Student: What is the target?

Tutor: A helix-turn-helix transcriptional regulator from Mycobacteroides, possibly just one domain of it. The binder is an antibody Fv, and the site spans helical stretches and nearby loops. Nothing here has been made or measured; all structures and outcomes are computed.

Student: The target sequence is: MTYSEQSVELSEQSTTYLRPVQVEEQYPVKANHLAQLRHQGRGPRYIKRGRLIAYRASDIEQWLNDGLVEPRPPVVPSTSSRRRKASA

The starting design is: VH: QVQLVQSGAEVKKPGSSVKVSCKSSGGSISRYIISWVRQAPGQGLDWMGGILPAYDWTAYAQKFQGRVTISADIFSNTAYMELNSLTSEDTAVYFCARRSIGNGINGMDVWGQGTTVTVSS VL: QSALTQPPAVSGTPGQRVTISCSGSDSIIRDYEFNWYQQFPGTAPKLLIYSNNQRPSVVPDRFSGSKSGTSASLAISGLQSEDEAEYYCAAQKGPKVPTVFGGGTQLTVL

In silico complex, binder last:
């Protein structure tokens, strides 16, 4: 039966590899920001083969999820208030 | 158990607007993509757009661009879809659905009950 | 017009295996992940398959998904009368990219 092999594989995850520009096209992160993070030794895991940089879609998604901070409700601005950067 | 509960049915006149709410119970919306999908009578599913509230980011299907606004209020744990300049072709059931990022199930696994919007003169 | 084409209807008898196809351009089939949804009349859709071939734990293992070449497919083995419903494929990427639904397939169990 041609389908018996597929029943064994039902729990395995699909892997999609994205170049930095493809990450920017699909996720709320800039390719230039990813490059800065790589230079700093931070950010999502990536694969480097010579000059080629690739990200697994699952690693991008995990990185975005791990960086979430539950934001507090917006505070009504006073005359001195400023937009504050969310802590990460 | 997570549930998405939508606002009730609406009857609207052509040219008016509708705003449908989608409240999450049993989990925060901030970590999910909240999508809006409509279904006209006897027709298929039509993706309208979605929001990723943690990043304050939205996407819209081209056919609704300029007429639809999707927003979220993480304080009230509620997402909203507002559709403007209604015509009879906008008569449909409007669903919200959530989709995870990075925690296993990468699909719309929780759906609201649907909100019927009828546009007639 | 959807970029994904499904047959409008398929039918089978209890115990049979049926397959619902979802066809698209080479780039959509190659570059997108495919989900499948089941919808009973008057209800919201229910996720059956995600990431081409993955099944939520609550979905029976007689539902399976695959993707090859020019199409994605949903297979239902051991067909049961309660499987009579509308089935939609959906092509999906990251959150910035619109999700595309197929036109739907009505499954009738004879």
């Amino acid at each position: 039966m041609t389908y018996s092999e597929q029943s064994v594989e039902l729990s395995e995850q699909s892997t999609t590899y994205l170049r930095p520009v493809q990450v920017e096209e699909q996720y709320p992160v800039k390719a230039n920001h990813l490059a800065q993070l790589r230079h700093q030794g931070r950010g999502p895991r990536y694969i480097k083969r010579g000059r080629l940089i690739a990200y697994r879609a699952s690693d991008i998604e995990q990185w975005l999820n791990d960086g979430l901070v539950e934001p507090r409700p917006p505070v009504v601005p006073s005359t001195s208030s400023r937009r504050r950067k969310a802590s990460a | 158990q997570v549930q998405l509960v939508q606002s009730g049915a609406e009857v609207k006149k052509p040219g008016s607007s509708v705003k449908v709410s989608c409240k999450s119970s049993g989990g925060s919306i901030s970590r999910y993509i909240i999508s809006w999908v409509r279904q006209a009578p006897g027709q298929g599913l039509d993706w309208m757009g979605g929001i990723l509230p943690a990043y304050d980011w939205t996407a819209y299907a081209q056919k609704f661009q300029g007429r639809v606004t999707i927003s979220a209020d993480i304080f009230s744990n509620t997402a909203y879809m507002e559709l403007n300049s209604l015509t009879s072709e906008d008569t449909a059931v409007y669903f919200c659905a959530r989709r995870s990022i990075g925690n296993g199930i990468n699909g719309m696994d929780v759906w609201g009950q649907g909100t019927t919007v009828t546009v007639s003169s | 017009q959807s970029a994904l084409t499904q047959p409008p209807a398929v039918s089978g008898t209890p115990g049979q295996r049926v397959t619902i196809s979802c066809s698209g351009s080479d780039s959509i089939i190659r570059d997108y992940e495919f989900n499948w949804y089941q919808q009973f009349p008057g209800t919201a859709p229910k996720l059956l398959i995600y990431s081409n071939n993955q099944r939520p734990s609550v979905v029976p293992d007689r539902f399976s998904g695959s993707k090859s070449g020019t199409s994605a497919s949903l297979a239902i083995s051991g067909l049961q009368s309660e499987d009579e419903a509308e089935y939609y494929c959906a092509a999906q990427k990251g959150p910035k990219v619109p999700t595309v639904f197929g036109g739907g397939t009505q499954l009738t169990v004879l």

How are residues labelled?

Tutor: Sequentially along each chain. Binder residues carry VH or VL; all others are the target's. Each mutant is built on, and compared with, the best design so far.

Student: What about VH Tyr55 to Phe, VL Gln54 to Ala and VL Val97 to Pro?

Tutor: VH Tyr55 packs against Leu64 and Leu68 and hydrogen-bonds to Leu64's backbone. VL Gln54 grazes Glu12; VL Val97 meets Gln26. This mutant is predicted to impair binding severely. No reliable pose emerges, so the lost hydroxyl and proline's rigidity are only suspects.

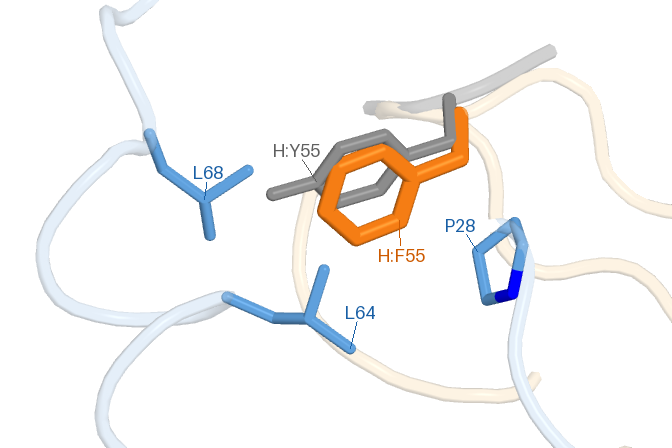
VH Tyr55 to Phe, overlaid on the earlier pose (old side chain gray, new orange), with target Pro28, Leu64 and Leu68 in blue. Only one of the repeated predictions is pictured each time, with dashes for its possible hydrogen bonds; some don't hold up in repeat predictions, and the text doesn't count them.

Student: And VH Trp57 to Phe, VH Ile101 to Leu and VL Pro95 to Phe?

Tutor: The originals touch Pro28, Glu61 and Tyr27, respectively. The trio is predicted to improve binding and is kept. In a shifted pose, VH Phe57 covers Gln26, Tyr27 and Pro28. VH Leu101 adds Leu64 and Asn65, and backbone hydrogen bonds join it to Asn65 and VL Phe95 to Tyr27. VH Arg99 gains a salt bridge to Glu61. A closer fit probably outweighs a few lost contacts.

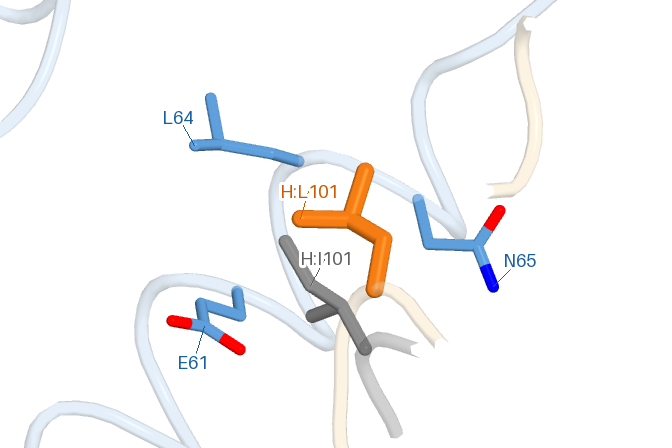
VH Ile101 to Leu near Glu61, Leu64 and Asn65, with the old binder overlaid on the new pose.

Student: VH Phe57 to His with VH Gly102 to Arg?

Tutor: VH Phe57 covers that patch, and VH Gly102's backbone bonds to Glu61. The pair is predicted to impair binding. Histidine retains much of the contact, but the Glu61 bond disappears and VH Leu101 leaves Leu64, suggesting arginine disturbs the loop.

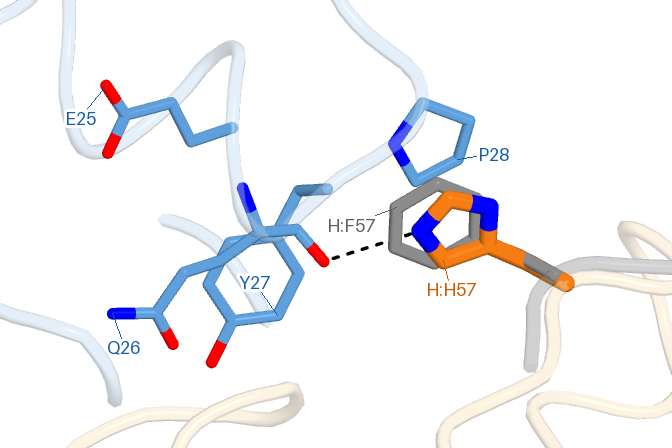
VH Phe57 to His beside Glu25, Gln26, Tyr27 and Pro28.

Student: How about VH Asn103 to Arg, VL Gln92 to Arg and VL Lys93 to Leu?

Tutor: VH Asn103 hydrogen-bonds to Ser58 and Gln62; the others lack steady contacts. All three carry forward, as they are predicted to improve binding. VH Arg103 forms a salt bridge with Asp59, VL Arg92 forms one with Glu61, and VL Leu93 meets Thr16. Pairing with these acids plausibly outweighs repulsion from nearby Arg45.

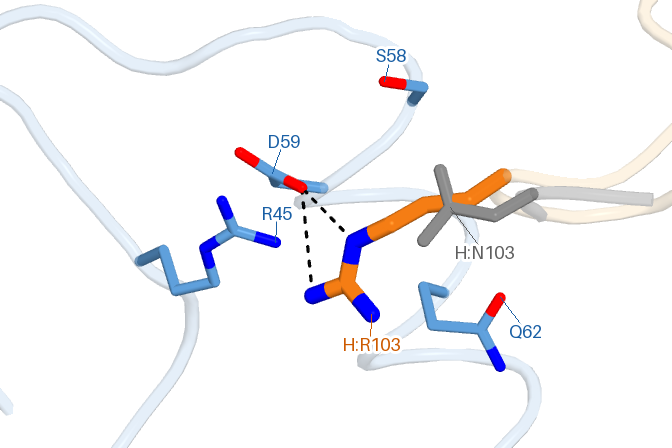
VH Asn103 to Arg among Arg45, Ser58, Asp59 and Gln62.

Student: VH Arg31 to Asn and VH Leu101 to Ile?

Tutor: VH Arg31 bonds to Asn65, lies against Leu68 and pairs with Glu70; VH Leu101 touches Glu61, Leu64 and Asn65. This is predicted to impair binding greatly. Asparagine lacks the reach and charge for Glu70, and isoleucine misses Leu64. Either could matter.

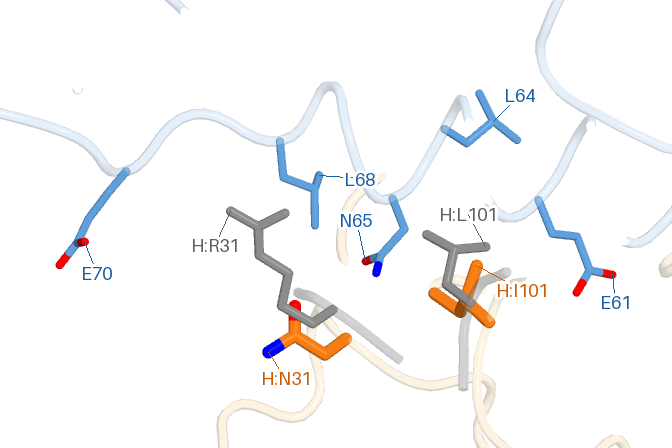
VH Leu101 to Ile and VH Arg31 to Asn, with Glu61, Leu64, Asn65, Leu68 and Glu70.

Student: What happens with VL Arg30 to Tyr and VL Lys96 to Asn?

Tutor: Only VL Lys96 has a steady contact, with Gln26. The mutant is predicted to impair binding. Asparagine keeps that contact and adds a bond to Glu25's backbone, while VL Leu93 loses Thr16. Removing two positive charges may hurt, but the contacts offer little explanation.

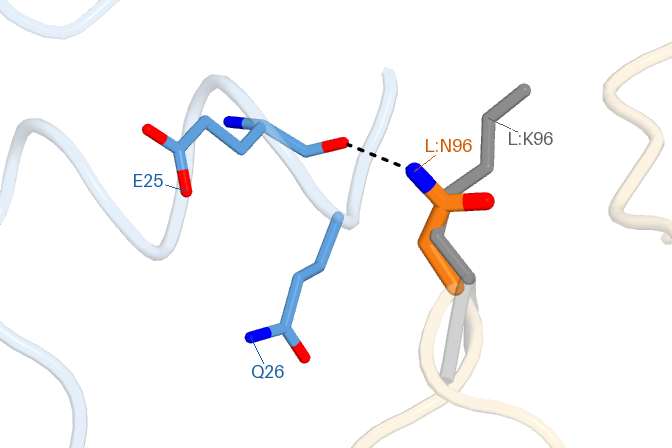
VL Lys96 to Asn beside Glu25 and Gln26.

Student: VH Ser28 to Gly plus VL Val97 to Thr?

Tutor: By now these only brush Glu70 and Gln26, respectively. Together the swaps are predicted to improve binding, and both stay. Glycine makes no steady contact, while VL Thr97 bonds to Gln26 through backbone and side chain. Its hydroxyl probably suits that polar partner.

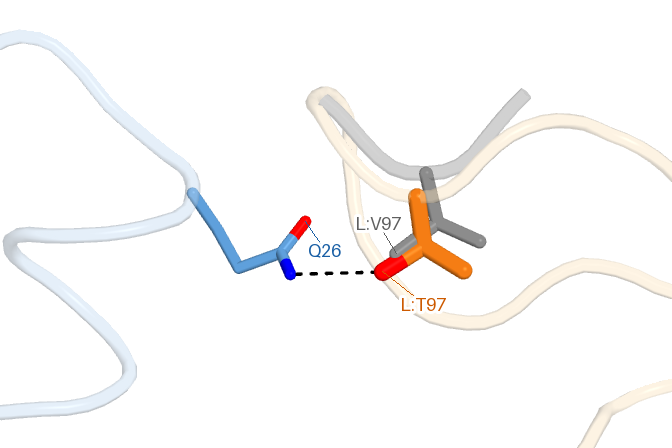
VL Val97 to Thr next to Gln26.

Student: And VH Tyr55 to His, VH Arg99 to Lys and VL Gln54 to Asn?

Tutor: VH Tyr55 contacts Pro28, Leu64 and Leu68, VH Arg99 pairs with Glu61, and VL Gln54 has no steady partner. Predicted binding hardly changes, so none is kept. Lysine preserves the salt bridge. Histidine retains Pro28 and Leu64 but loses Leu68 and the hydrogen bond, perhaps offset by new VL contacts with Ser11 and Thr16.

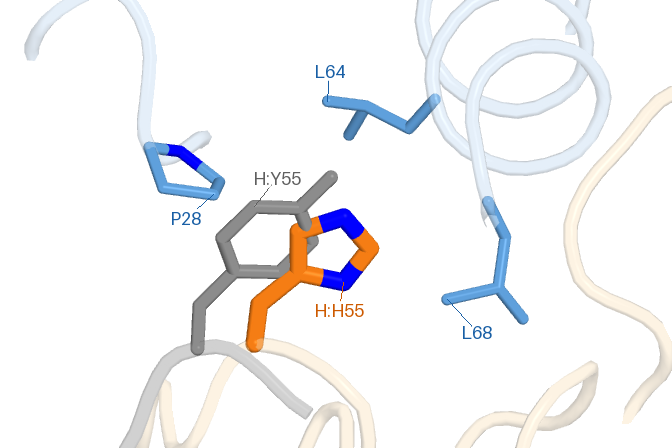
VH Tyr55 to His with Pro28, Leu64 and Leu68.

Student: VL Asp31 to Asn with VL Asn53 to Leu?

Tutor: VL Asp31's backbone bonds to Thr16; VL Asn53 holds nothing steadily. These are predicted to leave binding about the same and are dropped. The bond survives, presumably because it needs only backbone, and leucine's new contact with Gln13 seems to add little.

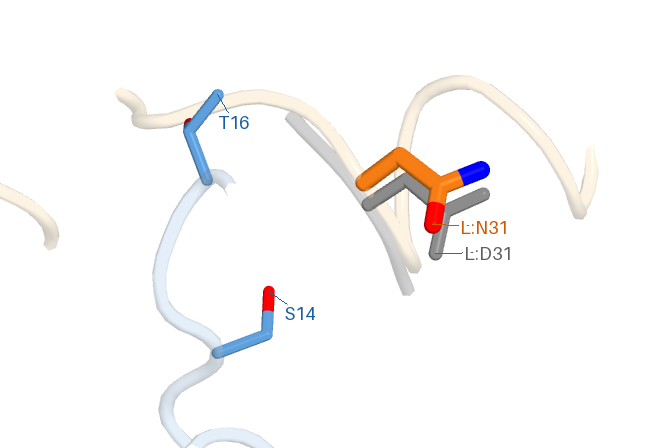
VL Asp31 to Asn near Ser14 and Thr16.

Student: How do VH Phe57 to Gln and VL Phe95 to Tyr fare?

Tutor: Both rings rest on Tyr27. VH Phe57 also covers Gln26 and Pro28, and VL Phe95's backbone bonds to Gln26. The pair is predicted to impair binding sharply. Glutamine retains only Pro28, and tyrosine loses the Gln26 bond. Reduced aromatic packing probably contributes.

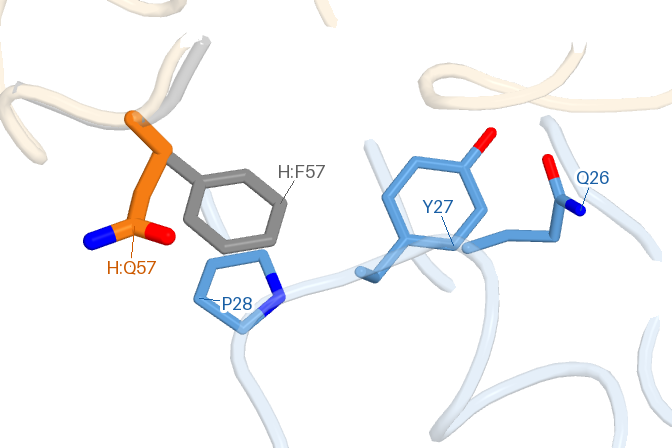
VH Phe57 to Gln beside Gln26, Tyr27 and Pro28.

Student: VH Arg99 to His, VH Gly102 to Thr and VL Thr97 to Tyr?

Tutor: Both VH residues engage Glu61, and VL Thr97 bonds to Gln26. This combination is predicted to impair binding heavily. Tyrosine gains a bond to Glu25, but histidine reduces the salt bridge to a hydrogen bond, and threonine loses Glu61. VH Leu101 again leaves Leu64, so a disturbed loop seems likely.

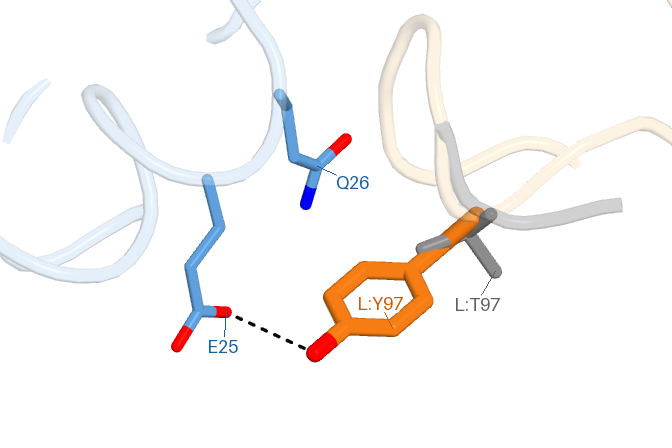
VL Thr97 to Tyr with Glu25 and Gln26.

Student: What of VH Phe57 to Ser, VH Gly102 to Glu and VL Gly94 to Asn?

Tutor: VH Phe57 spans Gln26 to Pro28, VH Gly102 bonds to Glu61, and VL Gly94 skims Gln26 and Tyr27. The swaps are predicted to impair binding. The pose shifts and asparagine reaches Leu18 and Gln26, but serine holds only Pro28 and the Glu61 bond goes. Every VH Gly102 replacement so far accompanies that loss, suggesting the loop needs glycine's flexibility.

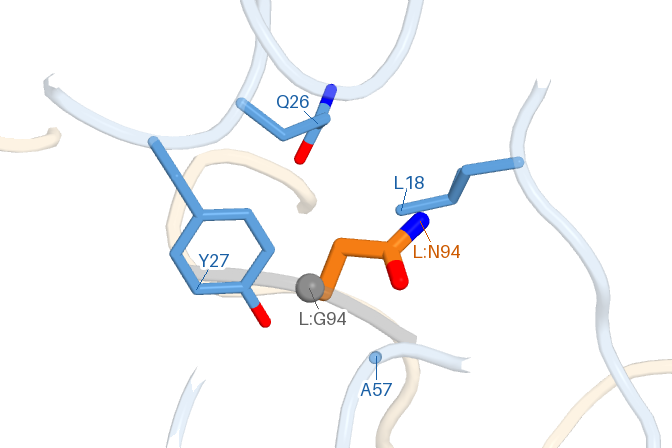
VL Gly94 to Asn among Leu18, Gln26, Tyr27 and Ala57.

Student: VL Gly94 to Ala alone?

Tutor: The glycine only skims Gln26 and Tyr27. Alanine is predicted to improve binding and is retained. With a shift in pose, it packs against both, its methyl probably filling a small gap.

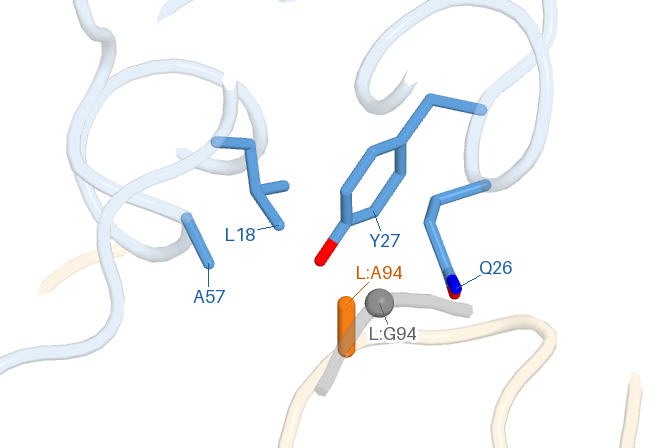
VL Gly94 to Ala among Leu18, Gln26, Tyr27 and Ala57.

Student: VH Ser30 to Asp, VH Arg31 to Val and VL Tyr32 to Thr?

Tutor: VH Ser30 brushes Leu68 and Glu70, VH Arg31 bonds to Asn65, Leu68 and Glu70, and VL Tyr32's backbone bonds to Ser14. The mutant is predicted to impair binding badly. The pose moves, the Ser14 bond goes, and valine keeps only packing on Leu68. Losing arginine while adding an acid near Glu70 is a plausible cause.

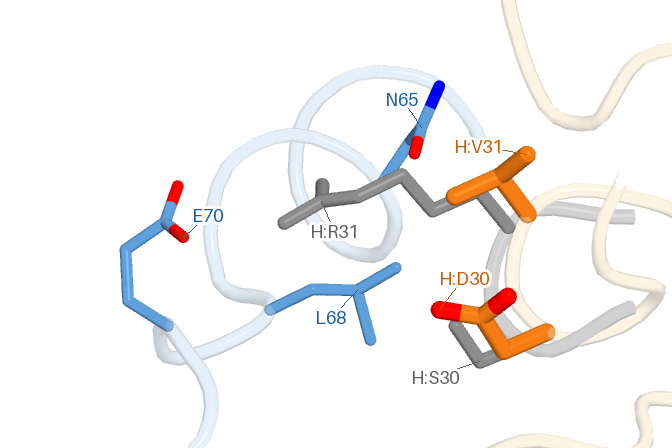
VH Arg31 to Val and VH Ser30 to Asp, with Asn65, Leu68 and Glu70.

Student: And VH Leu52 to Asp with VL Ile29 to Glu?

Tutor: VH Leu52 rests on Pro28; VL Ile29 lacks a steady contact. These are predicted to impair binding severely. There is no dependable pose to inspect, though a charge against nonpolar Pro28 could be costly.

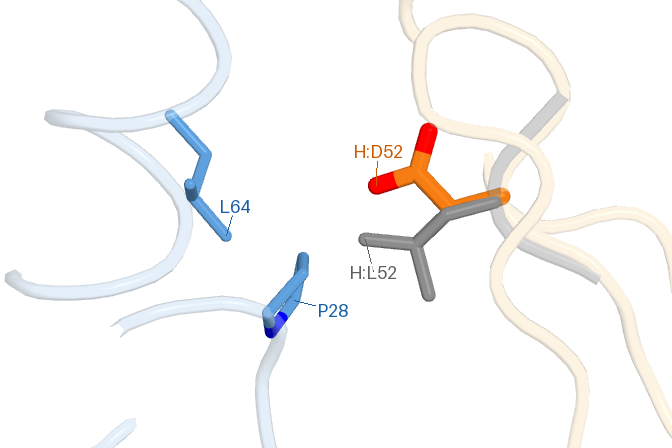
VH Leu52 to Asp, overlaid on the earlier pose, near Pro28 and Leu64.

Student: VH Gly28 to Ser, VL Phe95 to Leu and VL Thr97 to Val?

Tutor: VH Gly28 has no steady partner. Both VL residues bond to Gln26, and VL Phe95 also bonds to and packs against Tyr27. The set is predicted to impair binding greatly. In a shifted pose, leucine loses both backbone bonds and valine loses the hydroxyl's bond, probably loosening this loop's hold.

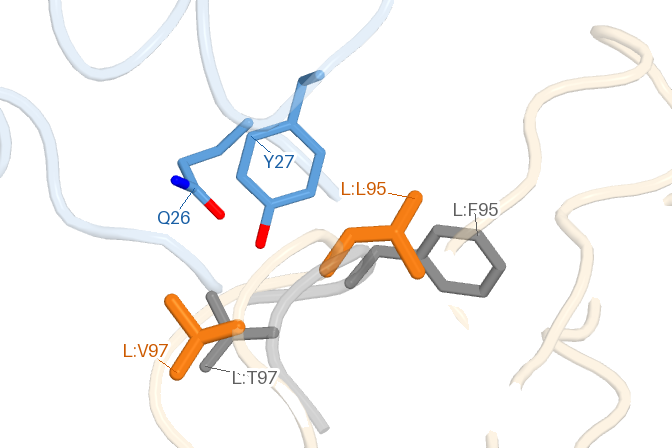
VL Phe95 to Leu and VL Thr97 to Val beside Gln26 and Tyr27.

Student: What about VH Phe57 to Trp, VL Lys96 to Tyr and VL Thr97 to Gln?

Tutor: All three originals contact Gln26. Replacing them is predicted to impair binding sharply. The pose shifts and none of the replacements holds Gln26, though tryptophan keeps Tyr27 and Pro28. The added bulk may not fit.

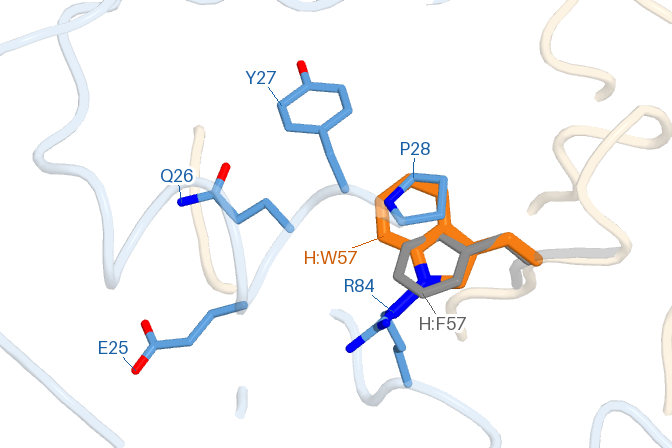
VH Phe57 to Trp near Glu25, Gln26, Tyr27, Pro28 and Arg84, with the old binder overlaid on the new pose.

Student: And VL Phe95 to Tyr by itself?

Tutor: VL Phe95 packs against Tyr27, and its backbone bonds to Gln26 and Tyr27. The added hydroxyl is predicted to impair binding. The pose shifts, but those contacts persist and so don't explain it.

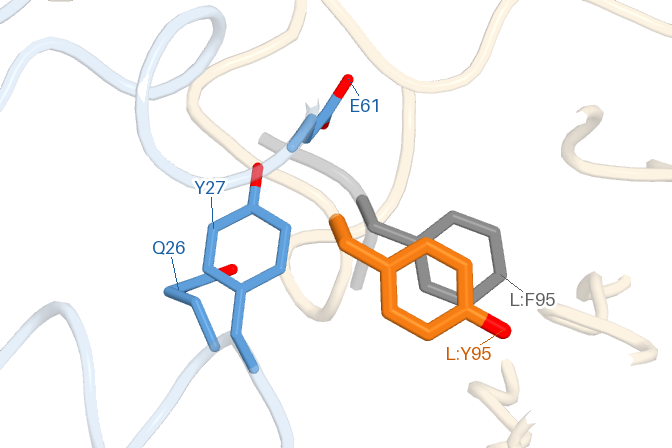
VL Phe95 to Tyr with Gln26, Tyr27 and Glu61.

Student: Which design comes out best?

Tutor: The VL Gly94 to Ala mutant, predicted to bind far better than the start. It also carries VH Gly28, Phe57, Leu101 and Arg103, and VL Arg92, Leu93, Phe95 and Thr97.

Its sequence is: VH: QVQLVQSGAEVKKPGSSVKVSCKSSGGGISRYIISWVRQAPGQGLDWMGGILPAYDFTAYAQKFQGRVTISADIFSNTAYMELNSLTSEDTAVYFCARRSLGRGINGMDVWGQGTTVTVSS VL: QSALTQPPAVSGTPGQRVTISCSGSDSIIRDYEFNWYQQFPGTAPKLLIYSNNQRPSVVPDRFSGSKSGTSASLAISGLQSEDEAEYYCAARLAFKTPTVFGGGTQLTVL

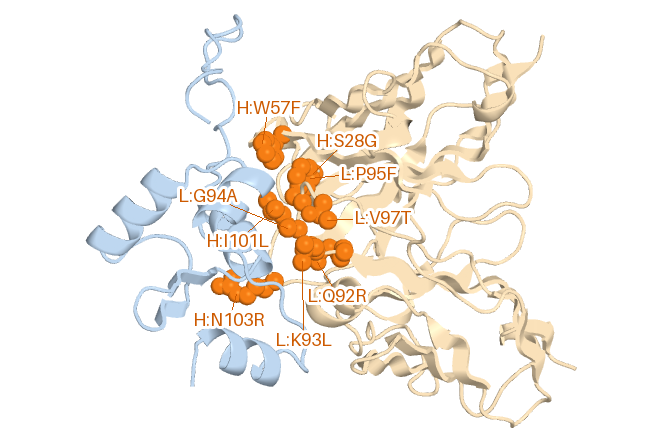
The final complex, target pale blue and binder pale orange, with side chains that differ from the start as orange spheres.

Student: So what does this target want?

Tutor: The predictions favor positive charges facing its acids: VH Arg31 at Glu70, VH Arg103 at Asp59, and VL Arg92 with arginine or perhaps lysine at VH 99 for Glu61. Along Gln26 to Pro28, they favor phenylalanine at VH 57 and VL 95, nonpolar VH Leu52, small VL Ala94, and hydrogen bonds from VL Thr97 and the backbone of VL Lys96. Around Leu64, they favor a ring at VH 55, and VH Leu101 followed by flexible VH Gly102.

They argue against shortening VH Arg31, adding a side chain at VH 102, placing an acid against Pro28, crowding Gln26 or putting tyrosine at VL 95. Only the preferences at VL 94 and VL 95 rest on single swaps; the others are inferred from combinations.